Designing a minibinder against a RidA family protein

Our target is a RidA family protein from Bacillales. The site has a helical part, including Y50 and the stretch from S86 to H98, bordered by loops that carry D11 to V16 and G101 to K106.

The target sequence is: MEIVNPKTLTDKVTSVISHVVVTTVSKLAFISGQVSVDETGALVGSGDYYAQAIQVFTNLKYALEAVRADPLYIAKMNIFVVNHNSELISIIFDAGFHVFGPNWPKTASTYIGVQALADPEWLIEIDAIVIFP

We begin with this 93-residue minibinder: GEEESPKFFSNEEKEELLKKAKEAYKNGEDPMKYLKQWPFSFSNLFYDLIENYDEEKDELIEALLKYLKNSKKKYHKEVYKGLLKEYKKLKAQ

Co-folded model of the target and the binder:
């Protein structure tokens, strides 16, 4: 997997994302959007963005483990945040670093605010595309 | 009133903040005066400091941890606990 951050694009975001990820395709895994539910489907962290972010990243970690993927194999990630405001950025990334530590994947990423997710109690949803070498 | 806006800094801008923070520390001032502006999250700041290998890195990390411990923001207590645990683990190596 090759990271490409050309000088013609800003470096203001590259501490947490990469502008381009290039790879040969031999095996792909598509991780469905993870939301703040536990293994029984029960909501975790009602009304609490940090608690929900922790659970969402934990579920993403479980999905990676199920396919024996290192977090650094994530080539693309989409982050959806209900009723986003700028104060939530630090909450989301602090939760991500809590779960993944120094192995936070600086990958091709989209982060957007949305009005709602499929359940109104879900505040955060994250999906990913995993590339195997 | 003014709202805190998101901060997206280039590598050069981050280096300038770090230089100002080190200068503040050497002058007996709180380096968090500058480091609280670090982009994205305090976890980003923590890991950027760990990787920097600078002489003052431990002092700056301790200033960050003190800032989080004393913060009025509820979730900063959880960030503090997590980063403190990680810092102790790294120092024991």
């Amino acid at each position: 997997m090759e990271i490409v951050n050309p000088k013609t694009l800003t470096d203001k975001v590259t501490s947490v994302i990469s502008h381009v990820v290039v790879t040969t395709v031999s095996k792909l895994a598509f991780i469905s959007g993870q939301v703040s539910v536990d293994e029984t489907g029960a909501l975790v962290g009602s009304g609490d963005y940090y608690a929900q972010a922790i659970q969402v990243f934990t579920n993403l970690k479980y999905a990676l483990e199920a396919v024996r993927a290192d977090p650094l194999y994530i080539a693309k990630m989409n982050i959806f945040v209900v009723n986003h405001n700028s104060e939530l950025i630090s909450i989301i990334f602090d939760a991500g670093f809590h779960v993944f530590g120094p192995n936070w994947p600086k990958t091709a990423s989209t982060y957007i605010g949305v009005q709602a997710l499929a359940d109104p109690e879900w505040l955060i949803e994250i999906d990913a595309i995993v590339i195997f070498p | 009133g003014e709202e805190e806006s998101p901060k997206f800094f280039s590598n050069e801008e981050k280096e300038e903040l770090l230089k100002k923070a080190k200068e503040a520390y050497k002058n007996g001032e709180d380096p968090m005066k500058y480091l609280k502006q670090w982009p994205f999250s305090f976890s980003n700041l923590f890991y950027d400091l760990i990787e920097n290998y600078d002489e003052e890195k431990d002092e700056l990390i301790e200033a960050l941890l003190k800032y989080l411990k004393n913060s009025k923001k509820k979730y900063h207590k959880e960030v503090y606990k997590g980063l403190l645990k990680e810092y102790k683990k790294l120092k024991a190596q």

All the structures and binding outcomes here are computational predictions, and none has been measured. Each trial modifies the current lead, the best design so far, and is compared with it. The changes are always in the binder, and the residues they touch belong to the target.

Trial 1 is K14E+S43H. K14 only grazes target S15, while S43 hydrogen-bonds to D94 and rests against D94 and F97. Predicted affinity decreases, and the model cannot place the binder with confidence. Histidine may be too bulky for the serine's niche, but the charge reversal at 14 could also matter.

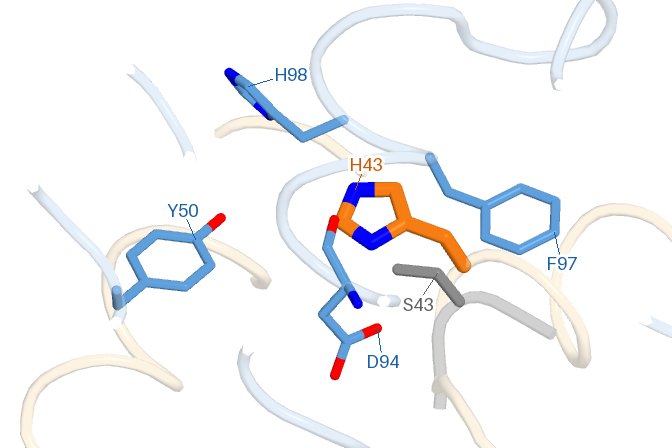
S43H near target Y50, D94, F97 and H98, with the old side chain in gray, the new one in orange and target residues in blue. In every panel, a dashed line is a polar contact in that particular model; the text goes by what most predictions agree on, which may be fewer bonds.

Trial 2 combines N11K+S41L+N44L. The backbone of N11 hydrogen-bonds to target D11, S41 sits against S90, F93 and D94, and N44 leans on F97. The result is a large predicted loss, with no reliable bound arrangement to inspect. Leucines may crowd the target helix, though we cannot separate the three changes.

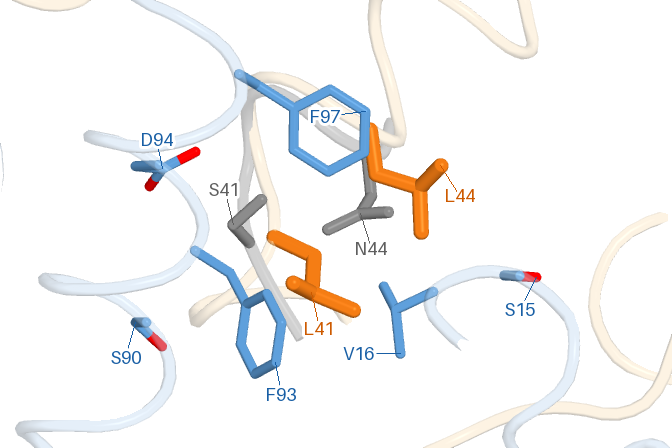
S41L and N44L with target S15, V16, S90, F93, D94 and F97.

Trial 3 makes S41Q alone, in the binder loop that meets target S90, F93 and D94. It is inferior by the score, and its placement is uncertain. Glutamine is polar like serine but longer, so I suspect a shortage of room.

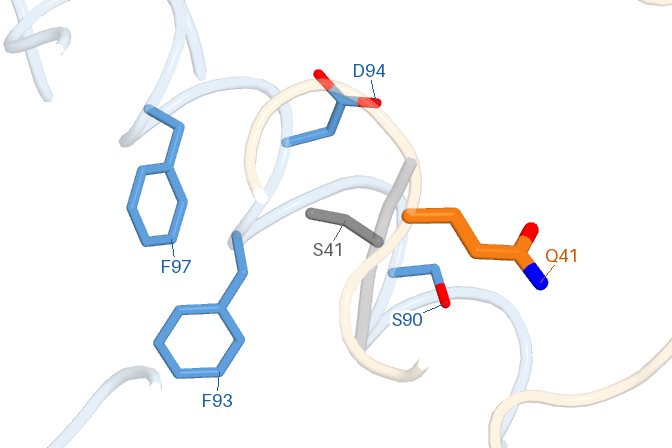
S41Q with target S90, F93, D94 and F97.

Trial 4, S41T, adds just a methyl group to the same serine, beside the same target residues. This is predicted to be damaging. Threonine hydrogen-bonds to D94 and reaches F97, but it leaves S90, and binder Y75 loses its hydrogen bond to S90. Even a small branch seems to shift the fit, and new bonds elsewhere do not compensate.

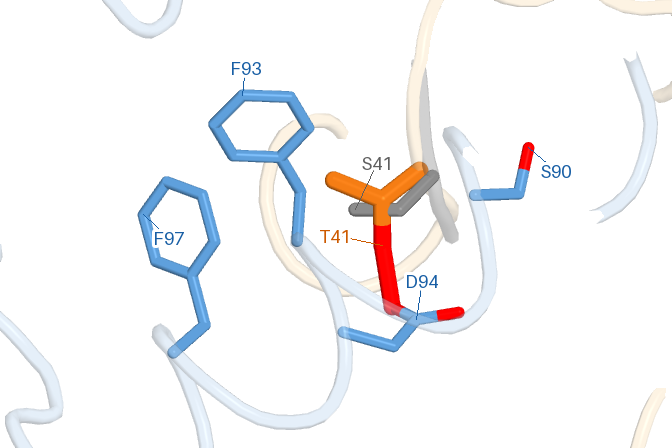
S41T beside target S90, F93, D94 and F97.

Trial 5 is E78K+G82P, both in the binder's fifth helix. E78 lies against target Y50, and G82 hardly reaches H98. We get a predicted loss. Lysine keeps the Y50 contact and proline now meets H98, so these contacts offer no explanation. Proline may strain the helix, or the positive charge may be unsuitable.

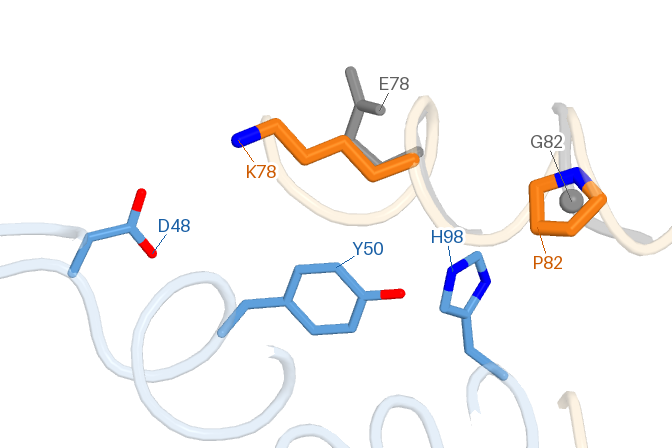
E78K and G82P near target D48, Y50 and H98.

In trial 6, S43V replaces the serine that touches target F97 and bonds to D94 through both backbone and side chain. Predicted affinity falls. Valine keeps the packing and the backbone bond but has no hydroxyl to offer, and binder Y47 slips off F97. The likely lesson is that D94 prefers a small polar partner here.

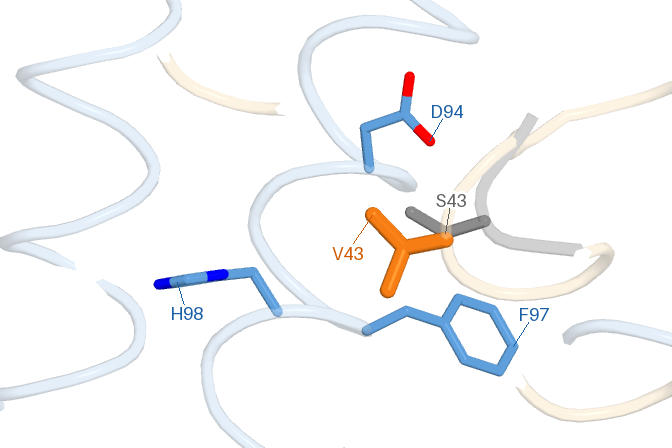
S43V with target D94, F97 and H98.

Trial 7 is L18F, in the binder's first helix, where the leucine has no consistent contact with the target. The variant is inferior by the score. Phenylalanine makes no lasting contact either, so any cause is probably indirect, perhaps in the binder's own packing.

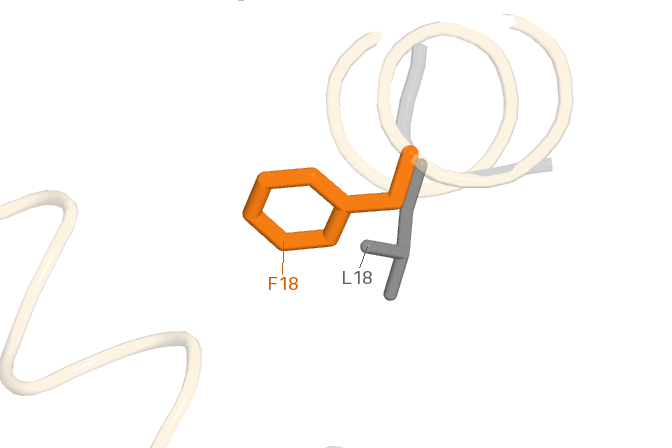
L18F, with no target residue close enough to be drawn.

Trial 8 brings together F9L+F42I+E78D. F9 brushes target D11 and K12, F42 brushes D94, and E78 rests on Y50. Predicted affinity increases, and this becomes the current lead, with all three changes kept. L9 and I42 remain peripheral, but D78 hydrogen-bonds to both Y50 and H98. Binder N44 also gains a hydrogen bond to target S15, and binder E51 a salt bridge to K106, while Y75 trades its S90 bond for packing on D94. The shorter acid plausibly holds its carboxylate at a better distance, although no variant isolates it.

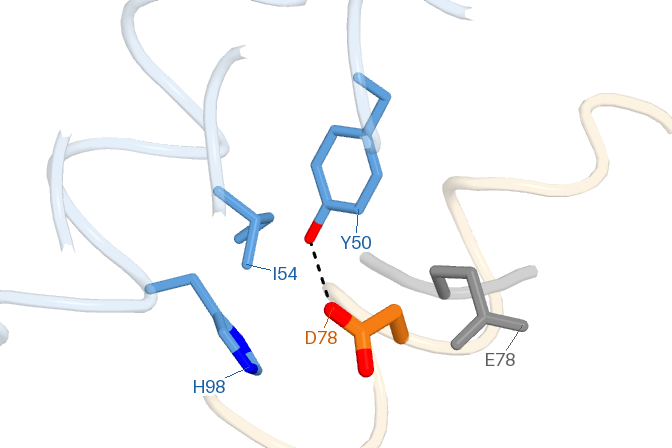
E78D with target Y50, I54 and H98.

Trial 9 is F8Y+P39R+G82A. In the current lead, F8 touches target K12 and I89, P39 has no regular partner, and G82 skims H98. The combination gives a predicted loss. Tyrosine retains K12 but leaves I89, which the arginine now contacts, and alanine adds little. The exchange at I89 may be a poor trade in this setting.

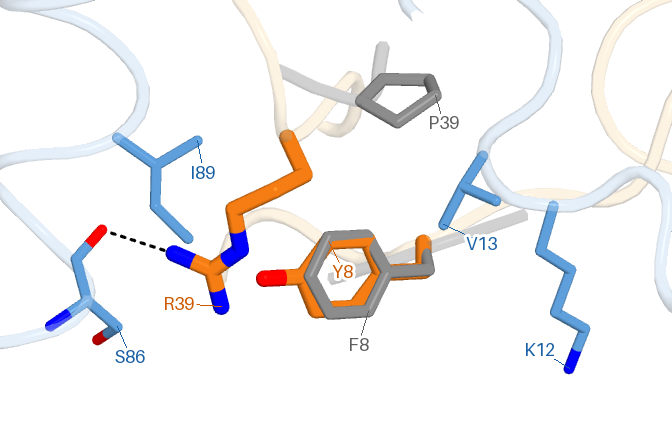
F8Y and P39R near target K12, V13, S86 and I89.

Trial 10 tries F8R+L9I+S43P. F8 lies on target K12 and I89, L9 is at the fringe of D11 and K12, and S43 bonds to D94. This is far inferior by the score, and no trustworthy complex emerges. Proline lacks both the hydroxyl and the backbone NH that serine can offer D94. Arginine beside the positive K12 could hurt too.

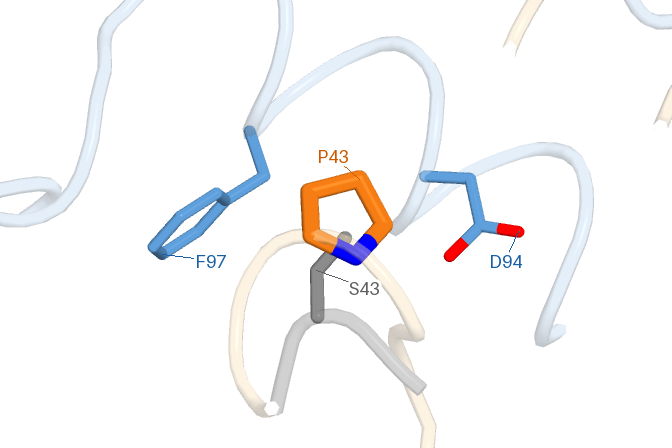
S43P beside target D94 and F97.

Trial 11 takes F8Y+P39R on its own, again replacing the ring on target K12 and I89 and the unengaged proline. Predicted affinity decreases. R39 touches I89 and hydrogen-bonds to S86, while Y8 keeps only K12. So the pair loses even without G82A, and the contacts do not make clear why.

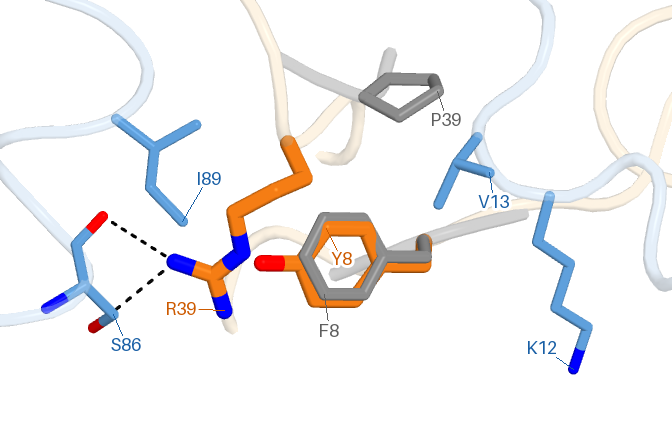
F8Y and P39R with target K12, V13, S86 and I89.

Trial 12 is K14Y+Y47L+D78T. K14 is marginally in touch with target S15, Y47 covers F97, G101 and P102, and D78 bonds to Y50 and H98. The predicted loss is large. Y14 finds no stable partner, L47 gives up G101, and T78 touches Y50 and H98 without bonding to them. Binder N44 also loses its bond to S15. Reduced coverage and missing hydrogen bonds may both contribute.

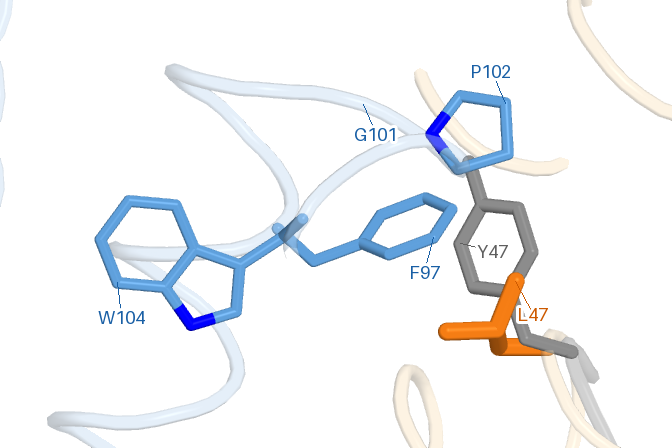
Y47L near target F97, G101, P102 and W104.

Trial 13, Y47F+Y75S, replaces two tyrosines. Y47 spans target F97, G101 and P102, and Y75 lies against Y50, I91 and D94. Predicted affinity drops sharply. F47 misses G101, as leucine did, and S75 retains only Y50. Binder S41 and S43 both lose packing on D94. Removing the ring at 75 probably leaves a gap, but the hydroxyl at 47 may count as well.

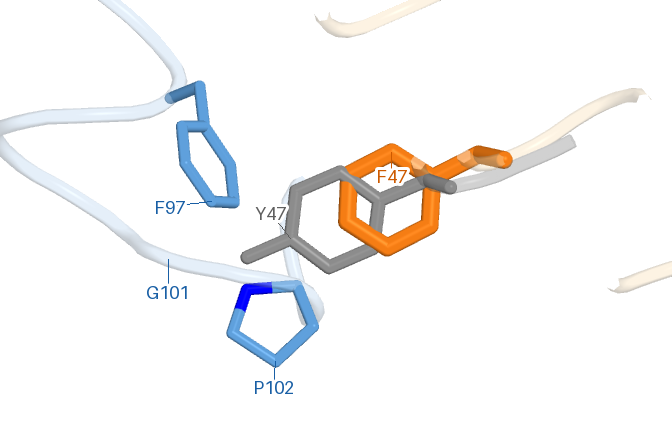
Y47F with target F97, G101 and P102.

Trial 14 is F8D+F40S+D48Y. F8 contacts target K12 and I89, and binder D48 lies at the edge of S15 and K106. F40 nestles among V13, V16 and F93, with a backbone bond to S90. The set is predicted to be very damaging. D8 keeps only K12, Y48 makes no steady contact, and S40 keeps a bond to S90 but none of the hydrophobic packing. Binder N11 and D78 lose hydrogen bonds too. Emptying that hydrophobic patch is my leading suspect, though it is not tested alone.

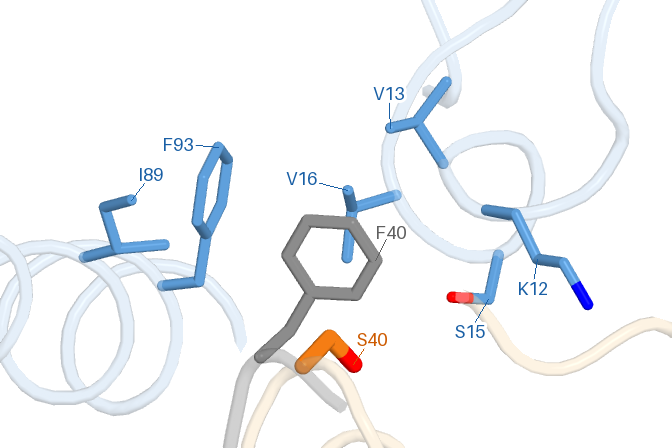
F40S with target K12, V13, S15, V16, I89 and F93.

Trial 15, E86L, changes a glutamate in the binder's fifth helix that only just reaches target P102. It is inferior by the score. Leucine makes no dependable contact, so it may simply put a greasy group where a charged one sits more comfortably.

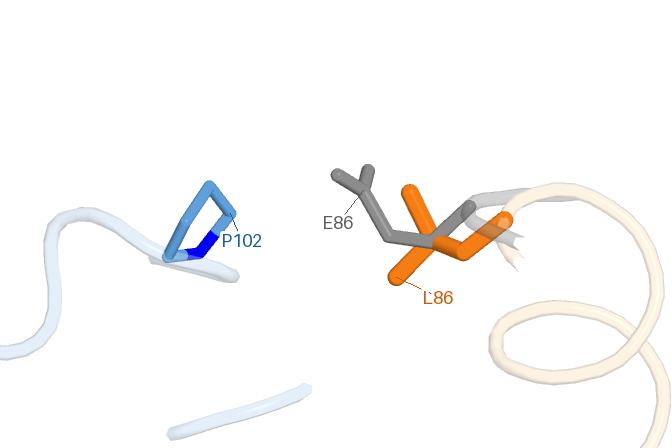
E86L near target P102.

Trial 16 pairs F8Y+S41G. F8 rests on target K12 and I89, and S41 lies against S90, F93 and D94, with a hydrogen bond to D94 in the current lead. This is a predicted gain, and both changes carry forward. Y8 keeps K12, while glycine scarcely touches S90 and D94. Binder K14 gains a bond to S15 and N44 reaches V16, though F40 loses its backbone bond to S90. Since every larger residue tried at 41 came with a predicted loss, the loop may benefit from less bulk or more backbone freedom. Still, Y8 could share the credit.

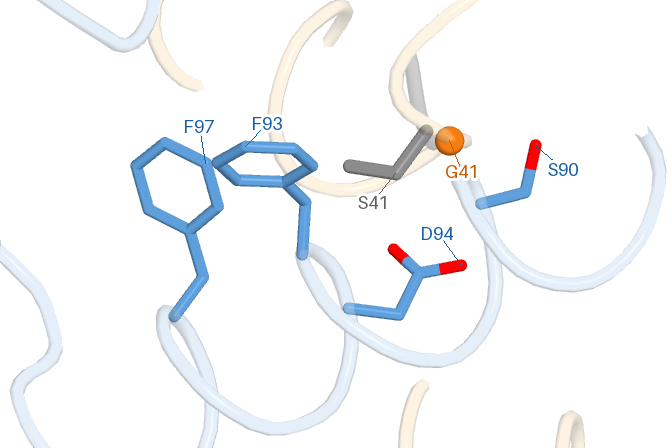
S41G with target S90, F93, D94 and F97.

Trial 17 is P39R, replacing a proline whose backbone now hydrogen-bonds to target S90. It is predicted to be advantageous and becomes the current lead. Arginine preserves that bond, lays its long side chain against I89 and hydrogen-bonds to the backbone of S86, while binder P6 loses contact with S86. This design differs from that of trial 11 only by G41, which suggests that the glycine lets the loop make good use of the arginine.

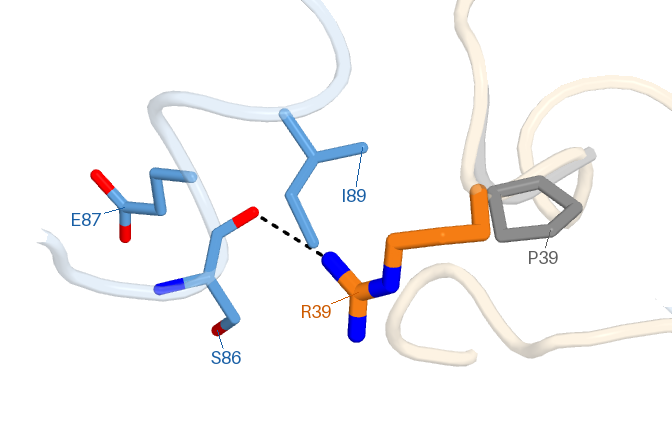
P39R with target S86, E87 and I89.

That design is the best overall. It carries F8Y+F9L+P39R+S41G+F42I+E78D, is far superior to the start by the score, and has a confidently predicted interface.

Its sequence is: GEEESPKYLSNEEKEELLKKAKEAYKNGEDPMKYLKQWRFGISNLFYDLIENYDEEKDELIEALLKYLKNSKKKYHKDVYKGLLKEYKKLKAQ

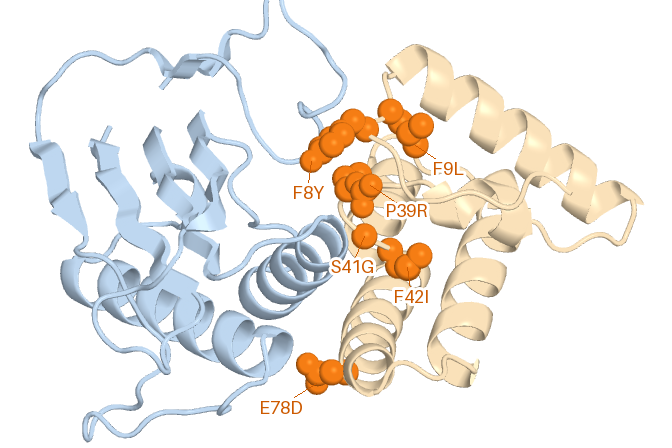
The whole final complex, with the target in pale blue, the binder in pale orange and side chains that differ from the start as orange spheres.

So what does this target want? The predictions favor a small hydroxyl side chain at binder position 43 to bond with target D94, and a short acid at 78 for Y50 and H98. They favor aromatic coverage around these bonds: binder F40 on V13, V16, I89 and F93, binder Y47 across F97, G101 and P102, and binder Y75 on Y50, I91 and D94. Much of that evidence comes from combined changes. In the binder loop, they favor glycine at 41 and, with that glycine present, arginine at 39 reaching S86 and I89. At the rim, the best design keeps an aromatic ring at 8 against target K12, with binder N11 bonding to D11 and binder K14 and N44 to S15.

The predictions argue against added bulk at 41, losing the hydroxyl at 43, shrinking the aromatic residues, and the hydrophobic swaps tried at 18 and 86, which find no partner on the target. An extra contact alone does not promise a predicted gain, so judge each change alongside its neighbors.